# Binding the helical face of a bacterial rubrerythrin-domain protein

A tryptophan lies at the heart of this site, with leucines and an isoleucine beside it and charged side chains around the rim. It belongs to the target, a bacterial rubrerythrin diiron-binding domain-containing protein.

Target sequence: MTSKPEYVDLLNDIRLQEARAGVYLEAWANKTDNKDLKECLSFVAAREYSHGDIFDRRVKELGFDTQEIEDPEFDEKVRVVSSDISDAEKIAWLKESRLRQPTPSVRERYEAAMEDDLVDPLTRSLIRWFTDVENDSVVLMGKVYSEIEKAG

Starting minibinder, 92 residues: RRRRDASDPSSRAYLRRQFAWLRRILREIYRTNGPFFFFFEGGEIFVFPPDDPNTSSILLLLLLWDAMLTLRAFFGDDDPDAIRAFLDFFFI

Computed backbone of the complex, before any changes:
């Protein structure tokens, strides 16, 4: 049995974060009456589910089992985005919840990993591709968030 | 229906970077797993050699599916241009 490289824990953390993002973004898309937001959330949720599956597969290709690790805010995040508060209030809640994330964040960890020669070349390229997709999703969500914040 | 404008310069730059990263990933899979190929039939993607739990064929299938999400955003769900753009990516 080979020892688990530490970056495998990172891949598992990405897998979990992406799968959870798919869930709560989809829940929010199902709840909102804002057509532009619904379309954006549905698209980004599909991406997040896809990323969860991709990193799940990569952990297994490297010879390791995935692990279920609790996120103490996940259930509340789903409740908040599914609730009757306004979309502007949901956006504000999500921005505040980001401030409570551990340091380093999962994002900070994978940004470092894509420059780390100890990460195998396929996994490094996968993380670089993923980071670009995530940056695009942030831009798409940010445009819609901004329009909602201006109206409210 | 199209949700995004492929003629916009920042969108073109994003598409170019994404497909460059995918080409690099495909080269790494080829280098570690040997030759592979894929094709589209009846709206489905097939990858050869066929996968078992220990090969990269499932990873490749998942990556190709993800790439199609992006292309559908630019070209629409049923637009033959999405499939054409994907094929042009792999043959340019």
């Amino acid at each position: 049995m080979t020892s688990k490289p530490e970056y495998v824990d990172l891949l598992n953390d990405i897998r979990l974060q992406e799968a959870r993002a798919g869930v709560y973004l989809e829940a929010w898309a199902n709840k909102t009456d804002n057509k532009d937001l619904k379309e954006c959330l549905s698209f980004v949720a599909a991406r997040e589910y896809s990323h969860g599956d991709i990193f799940d597969r990569r952990v297994k290709e490297l010879g390791f089992d995935t692990q279920e690790i609790e996120d103490p805010e996940f259930d509340e995040k789903v409740r908040v985005v599914s609730s009757d508060i306004s979309d502007a209030e949901k956006i504000a809640w999500l921005k505040e919840s980001r401030l409570r994330q551990p340091t380093p964040s999962v994002r900070e960890r994978y940004e470092a990993a894509m420059e780390d020669d100890l990460v195998d070349p396929l996994t490094r390229s996968l993380i670089r591709w993923f980071t670009d997709v995530e940056n695009d999703s942030v831009v798409l969500m940010g445009k819609v968030y901004s329009e909602i914040e201006k109206a409210g | 229906r199209r949700r995004r404008d492929a003629s916009d310069p920042s969108s073109r730059a994003y598409l170019r970077r994404q497909f460059a990263w995918l080409r690099r990933i495909l080269r790494e899979i080829y280098r570690t797993n040997g030759p592979f190929f894929f094709f589209f039939e009846g709206g489905e993607i097939f990858v050869f050699p066929p996968d078992d739990p220990n090969t990269s064929s499932i990873l490749l299938l998942l990556l190709l599916w993800d790439a199609m999400l992006t292309l559908r955003a630019f070209f629409g769900d049923d637009d033959p241009d999405a499939i054409r753009a994907f094929l042009d990516f792999f043959f340019i």

Two binder helices meet at that tryptophan, target Trp129. Helix 1 follows the target from Leu122 to Asp136, while helix 2 covers the stretch from Phe43 to Glu61. The binder loop leading into helix 2 reaches target Arg57 and Glu61. All structures and outcomes here come from computing and comparing predicted complexes, and none is measured.

## The polar side of helix 1 and the far end of helix 2

Round 1 changes binder Arg17 to Ile, and predicted affinity decreases sharply. The arginine rests against target Asp132 and forms a salt bridge with it, which isoleucine cannot do. The variant has no reliably modelled position on the target, so blaming the lost charge pair is an inference. The starting design remains the current lead.

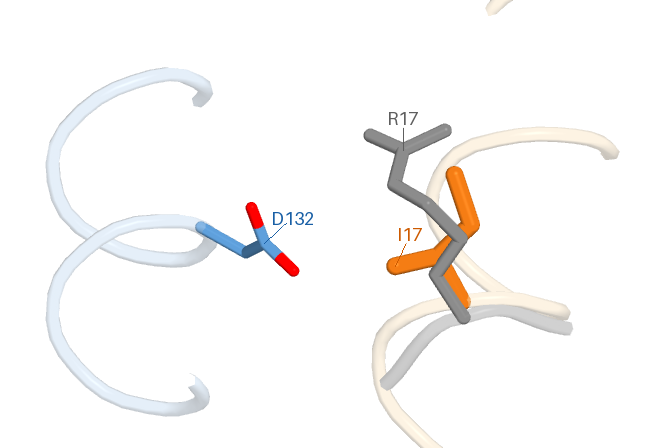
Binder Arg17 to Ile, with the old side chain in gray, the new one in orange and target Asp132 in blue. In every panel, a dashed line is a polar contact in that particular model; a bond that most other predictions lack is treated as absent in the text.

Round 2 combines binder Gln18 to Arg with Leu69 to Trp and gives a far poorer predicted binder. In the current lead, Gln18 hydrogen-bonds to target Trp129, including its backbone, and Leu69 lies against target Ala46. Both replacements are larger and might crowd the interface, but the modelled complex is too uncertain to show this, and neither can be singled out.

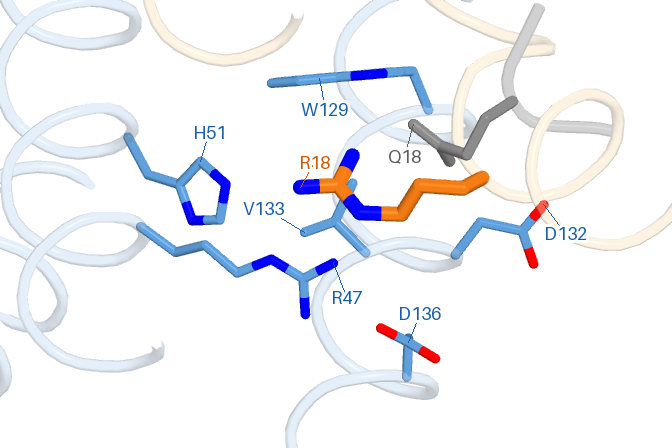
Binder Gln18 to Arg, overlaid on the earlier design's pose, near target Arg47, Trp129, Asp132 and Asp136.

In round 3, binder Arg3 to Val and Leu69 to Gln leave predicted affinity about the same, and neither is kept. Position 3 makes no consistent contact in either form, and Gln69 gives up the contact with target Ala46. Elsewhere, binder Gln18 gains a hydrogen bond to target Asp132, while binder Ile25 and Asp66 lose their contacts with target Leu122 and His51, respectively. The leucine's packing appears dispensable.

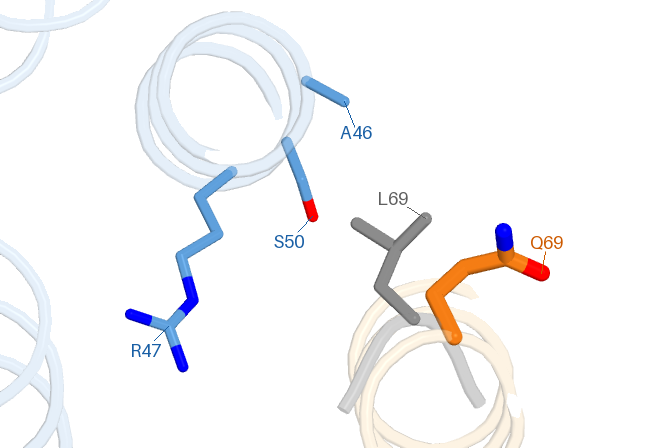
Binder Leu69 to Gln beside target Ala46, Arg47 and Ser50.

## Helix 1 against target Leu122

Round 4, binder Ile29 to Thr, is predicted to weaken binding. Isoleucine sits against target Leu122, whereas the smaller, more polar threonine only grazes it, probably leaving that hydrophobic surface less well covered. Binder Leu59 picks up target Ile54, and binder Arg17 stops packing against target Asp132. Ile29 stays.

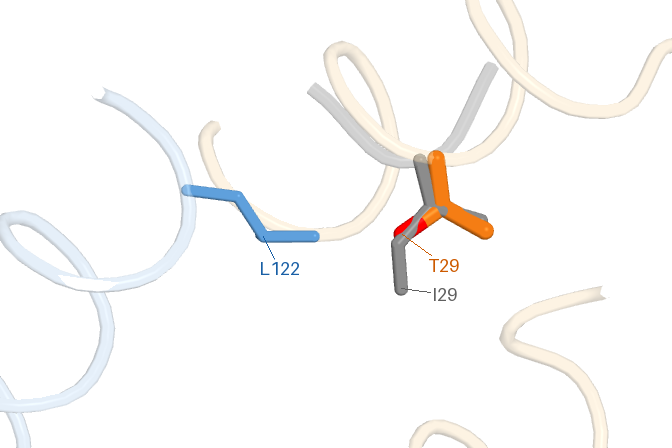
Binder Ile29 to Thr next to target Leu122.

## The middle of helix 2 and the preceding loop

Round 5 pairs binder Asn54 to His with Asp66 to Pro and is predicted to impair binding severely. Asn54 has no stable partner, but Asp66 hydrogen-bonds to target Ser50 and His51 and touches Ile54 and Trp129. Proline cannot make those bonds and tends to distort a helix. That makes it the likelier cause, although the substitutions are not separated and no trustworthy complex emerges.

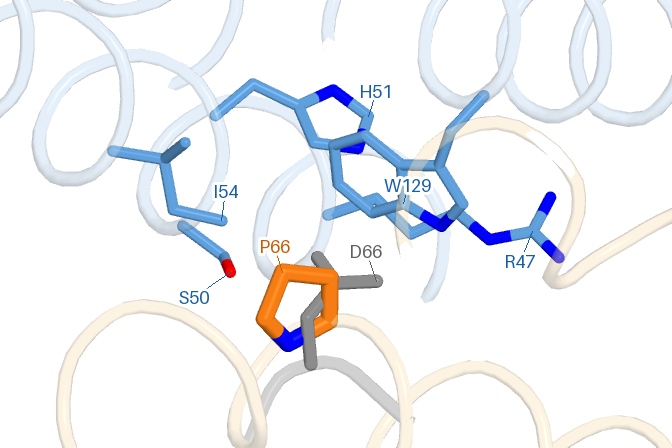
Binder Asp66 to Pro, overlaid on the earlier design's pose, among target Ser50, His51, Ile54 and Trp129.

With binder Pro53 to Tyr in round 6, predicted affinity again decreases steeply. Pro53 hydrogen-bonds to target Arg57 through its backbone, which tyrosine could also do, so the contact alone does not explain the loss. Proline's rigidity may hold the loop in shape, but the variant cannot be placed well enough to tell.

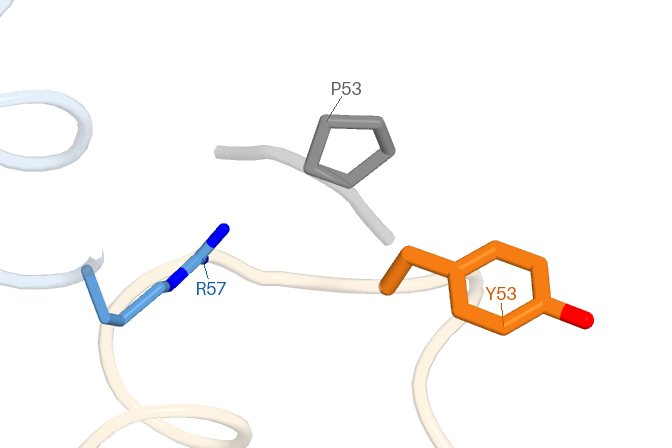
Binder Pro53 to Tyr, overlaid on the earlier design's pose, with target Arg57.

## Around target Ser125 and Trp129

Round 7 changes binder Glu28 to Gln, and predicted affinity increases. Glutamine keeps the packing against target Leu122 and adds a hydrogen bond to Ser125. A neutral amide can both donate and accept hydrogen bonds, and is probably easier than a carboxylate to bury beside a leucine. Farther away, binder Tyr14 gains a hydrogen bond to target Asp136, and binder Gln18 packs against the same residue. Binder Arg4 loses its salt bridge there and its contact with target Leu140, but also escapes the like charge of target Arg47. This variant becomes the current lead.

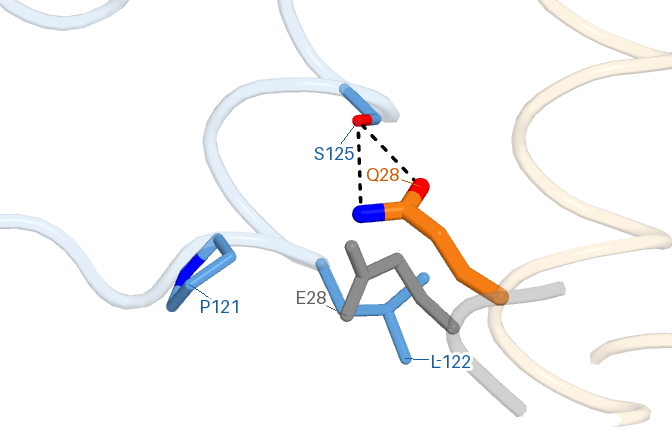
Binder Glu28 to Gln alongside target Pro121, Leu122 and Ser125.

Round 8, binder Asp66 to His, makes no appreciable difference to predicted binding. Histidine keeps the hydrogen bond to target His51, loses the one to Ser50, and spreads over Ser50, His51, Ile54, Trp129 and Val133. The wider packing may simply offset the lost bond. The current lead retains Asp66.

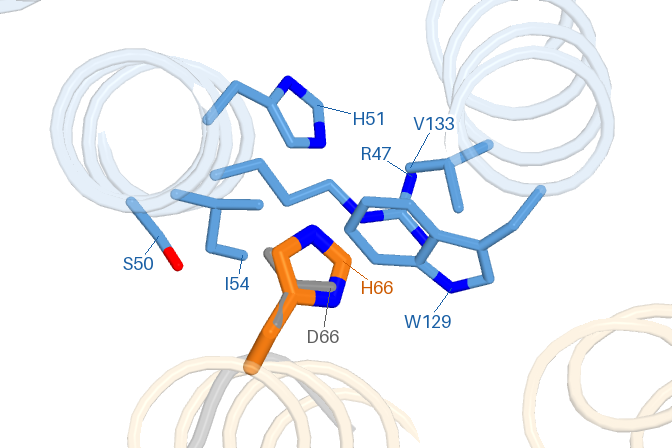
Binder Asp66 to His among target Ser50, His51, Ile54, Trp129 and Val133.

Round 9 tries binder Ile29 to Thr on the Gln28 background, producing a much poorer predicted binder. Ile29 covers target Leu122 in the current lead, and this time the threonine variant finds no convincing placement. Losses on both backgrounds suggest that this leucine needs a substantial hydrophobic partner.

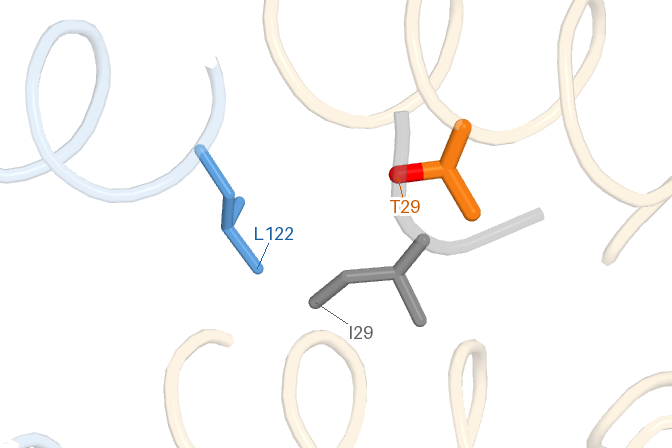
Binder Ile29 to Thr facing target Leu122.

Binder Leu63 to Val, in round 10, is predicted to weaken binding greatly. Leu63 reaches into the hydrophobic cluster of target Ile54, Leu126 and Trp129. Valine is also nonpolar, but it is shorter and less favorable in a helix. Either property could matter, and there is no dependable structure to distinguish them.

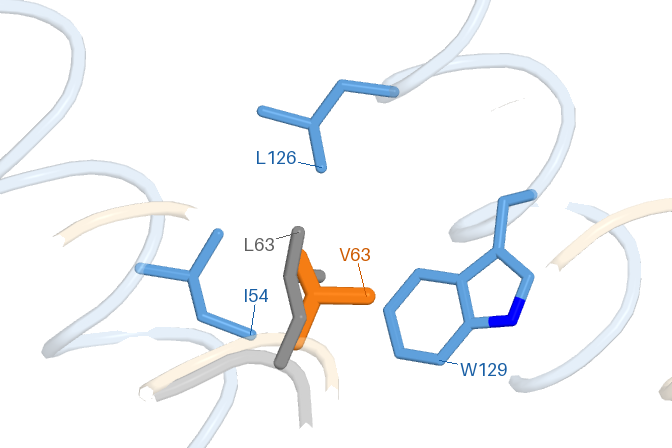
Binder Leu63 to Val with target Ile54, Leu126 and Trp129.

Round 11 takes binder Asp66 to Ser, and predicted affinity holds roughly steady. Serine keeps the hydrogen bond to target Ser50 and the contact with Trp129, but loses the bond to His51. Binder Arg4 returns to its starting contacts, the round 7 gains at target Asp136 disappear, and binder Trp21 leaves target Ser125. Position 66 does not seem to need a negative charge. The serine is not carried forward.

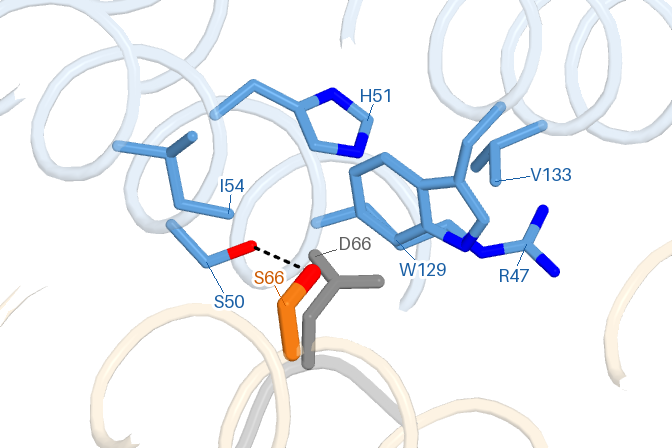
Binder Asp66 to Ser near target Ser50, His51 and Trp129.

## Helix 2 from target Ala46 to Arg57

In round 12, binder Trp65 to Tyr brings a large decrease in predicted affinity. Trp65 has no persistent contact with the target and the variant's placement is unreliable, so contacts do not explain the result. The large ring may support the binder's own fold.

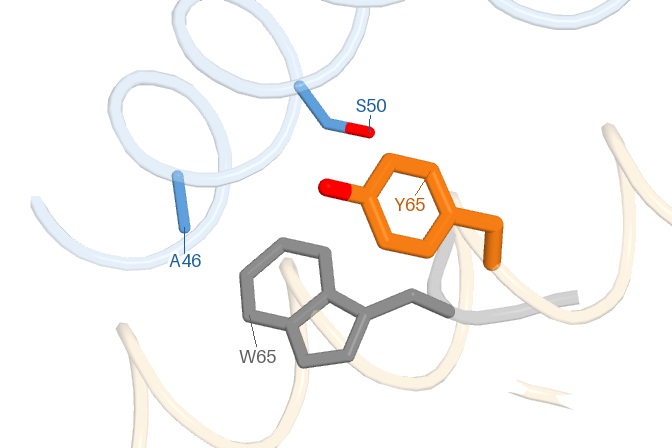
Binder Trp65 to Tyr, shown with target Ala46 and Ser50.

Round 13 joins binder Ile58 to Glu with Asp66 to His, and the pair is predicted to strengthen binding. Glu58 lies against target Arg57, as the isoleucine does. His66 keeps the bond to target His51 and the contact with Trp129, trading the Ser50 bond for packing against Ile54 and Val133. On helix 1, binder Gln18 leaves target Asp136 to hydrogen-bond with Arg47, and binder Trp21 shifts from target Ser125 and Arg128 toward Asp132 and Val133.

Because His66 alone changes little in round 8, Glu58 appears to contribute, either independently or together with the histidine. A negative charge near target Arg57 is a plausible reason, though no salt bridge between them is modelled. Both substitutions enter the current lead.

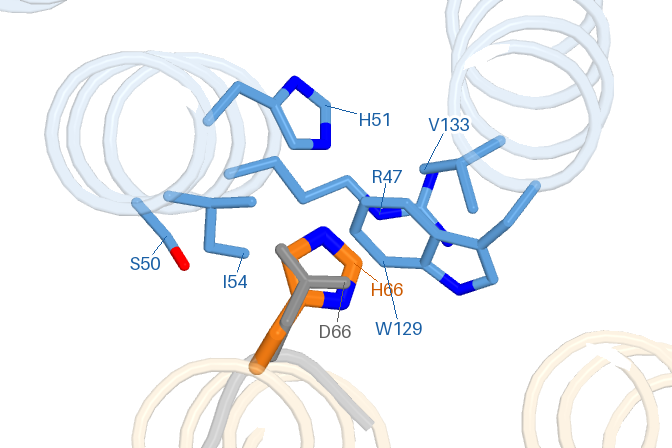
Binder Asp66 to His, with target Arg47, Ser50, His51, Ile54, Trp129 and Val133.

## The center of helix 1 and the rim at target Phe43

Round 14 changes binder Trp21 to Arg and Ile25 to Val, yielding a poorer predicted binder. Trp21 covers target Asp132, Val133 and Asp136, whereas arginine lies against Arg128, Trp129 and Asp132, bringing its positive charge close to that of Arg128. Val25 still touches target Ser125 and Leu126 but falls short of Trp129. Binder Arg24 loses its salt bridge to target Asp132 and binder Gln18 its bond to target Arg47, although binder Leu22 and Leu63 gain packing. Repulsion and lost reach may both contribute, and neither substitution is kept.

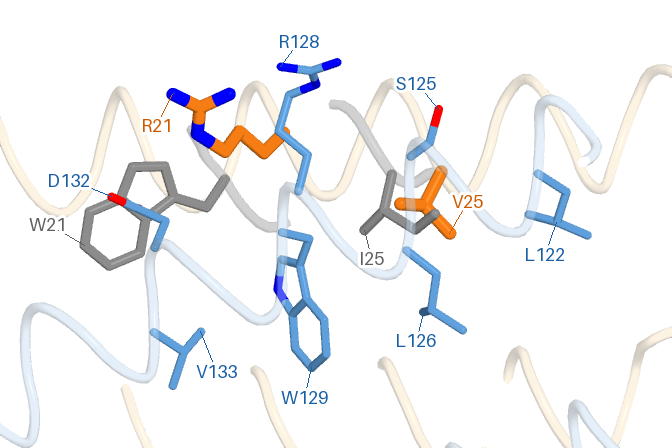
Binder Trp21 to Arg and Ile25 to Val, with target Ser125, Leu126, Arg128, Trp129 and Asp132.

Round 15, binder Ala73 to Trp, is predicted to impair binding. Alanine touches target Phe43, and tryptophan keeps that contact while extending to Glu39. Contacts also change across helix 1: binder Tyr14 and Gln18 lose their hydrogen bonds to target Asp136 and Arg47, while binder Arg17 gains a salt bridge to target Asp132. The added bulk may nudge the whole binder into a less favorable position. Ala73 stays.

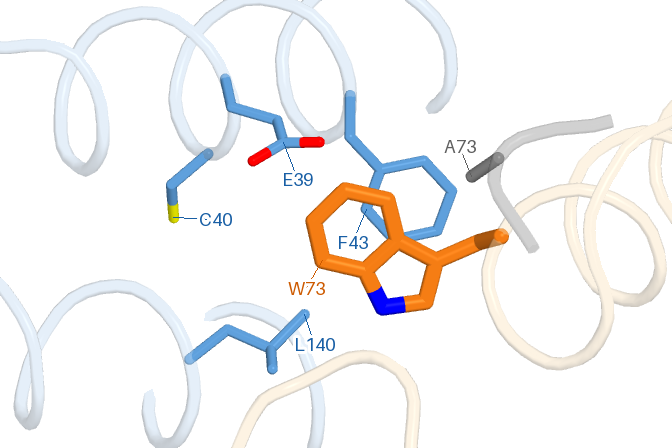
Binder Ala73 to Trp beside target Glu39, Cys40, Phe43 and Leu140.

## What the target wants from a binder

The best design overall comes from round 13 and carries Glu28 to Gln, Ile58 to Glu and Asp66 to His. It is a far better predicted binder than the starting design, and its interface is modelled with confidence.

Final sequence: RRRRDASDPSSRAYLRRQFAWLRRILRQIYRTNGPFFFFFEGGEIFVFPPDDPNTSSELLLLLLWHAMLTLRAFFGDDDPDAIRAFLDFFFI

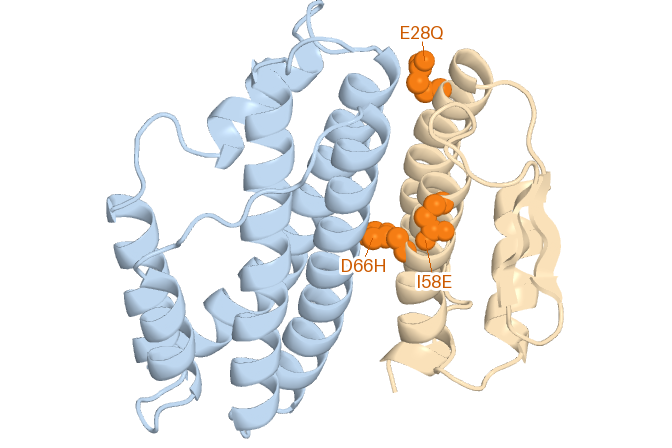
The whole final complex, with the target in pale blue, the binder in pale orange and the side chains that differ from the start as orange spheres.

The predictions favor hydrophobic side chains long enough to cover target Trp129 and its neighbors, supplied here by binder Ile25, Ile29 and Leu63, with Trp21 alongside. Shortening positions 29 and 63 is disfavored, as is the combination of Arg21 and Val25.

Around that core, they favor a neutral amide at binder position 28, facing target Leu122 and Ser125, and glutamate at 58 beside target Arg57, at least when paired with His66. Binder position 66 accepts polar side chains as different as aspartate, serine and histidine. In the final model, binder Tyr14, Gln18, Arg24, Asp51 and Ser56 make polar links to target Asp136, Arg47, Asp132, Arg57 and Glu61, respectively.

The predictions also favor keeping binder Arg17, Pro53 and Trp65, although none has a steady contact in the final complex, and a small residue at 73. Proline at 66, arginine at 18 and tryptophan at 69 are best avoided, with the caution that each appears only alongside another substitution.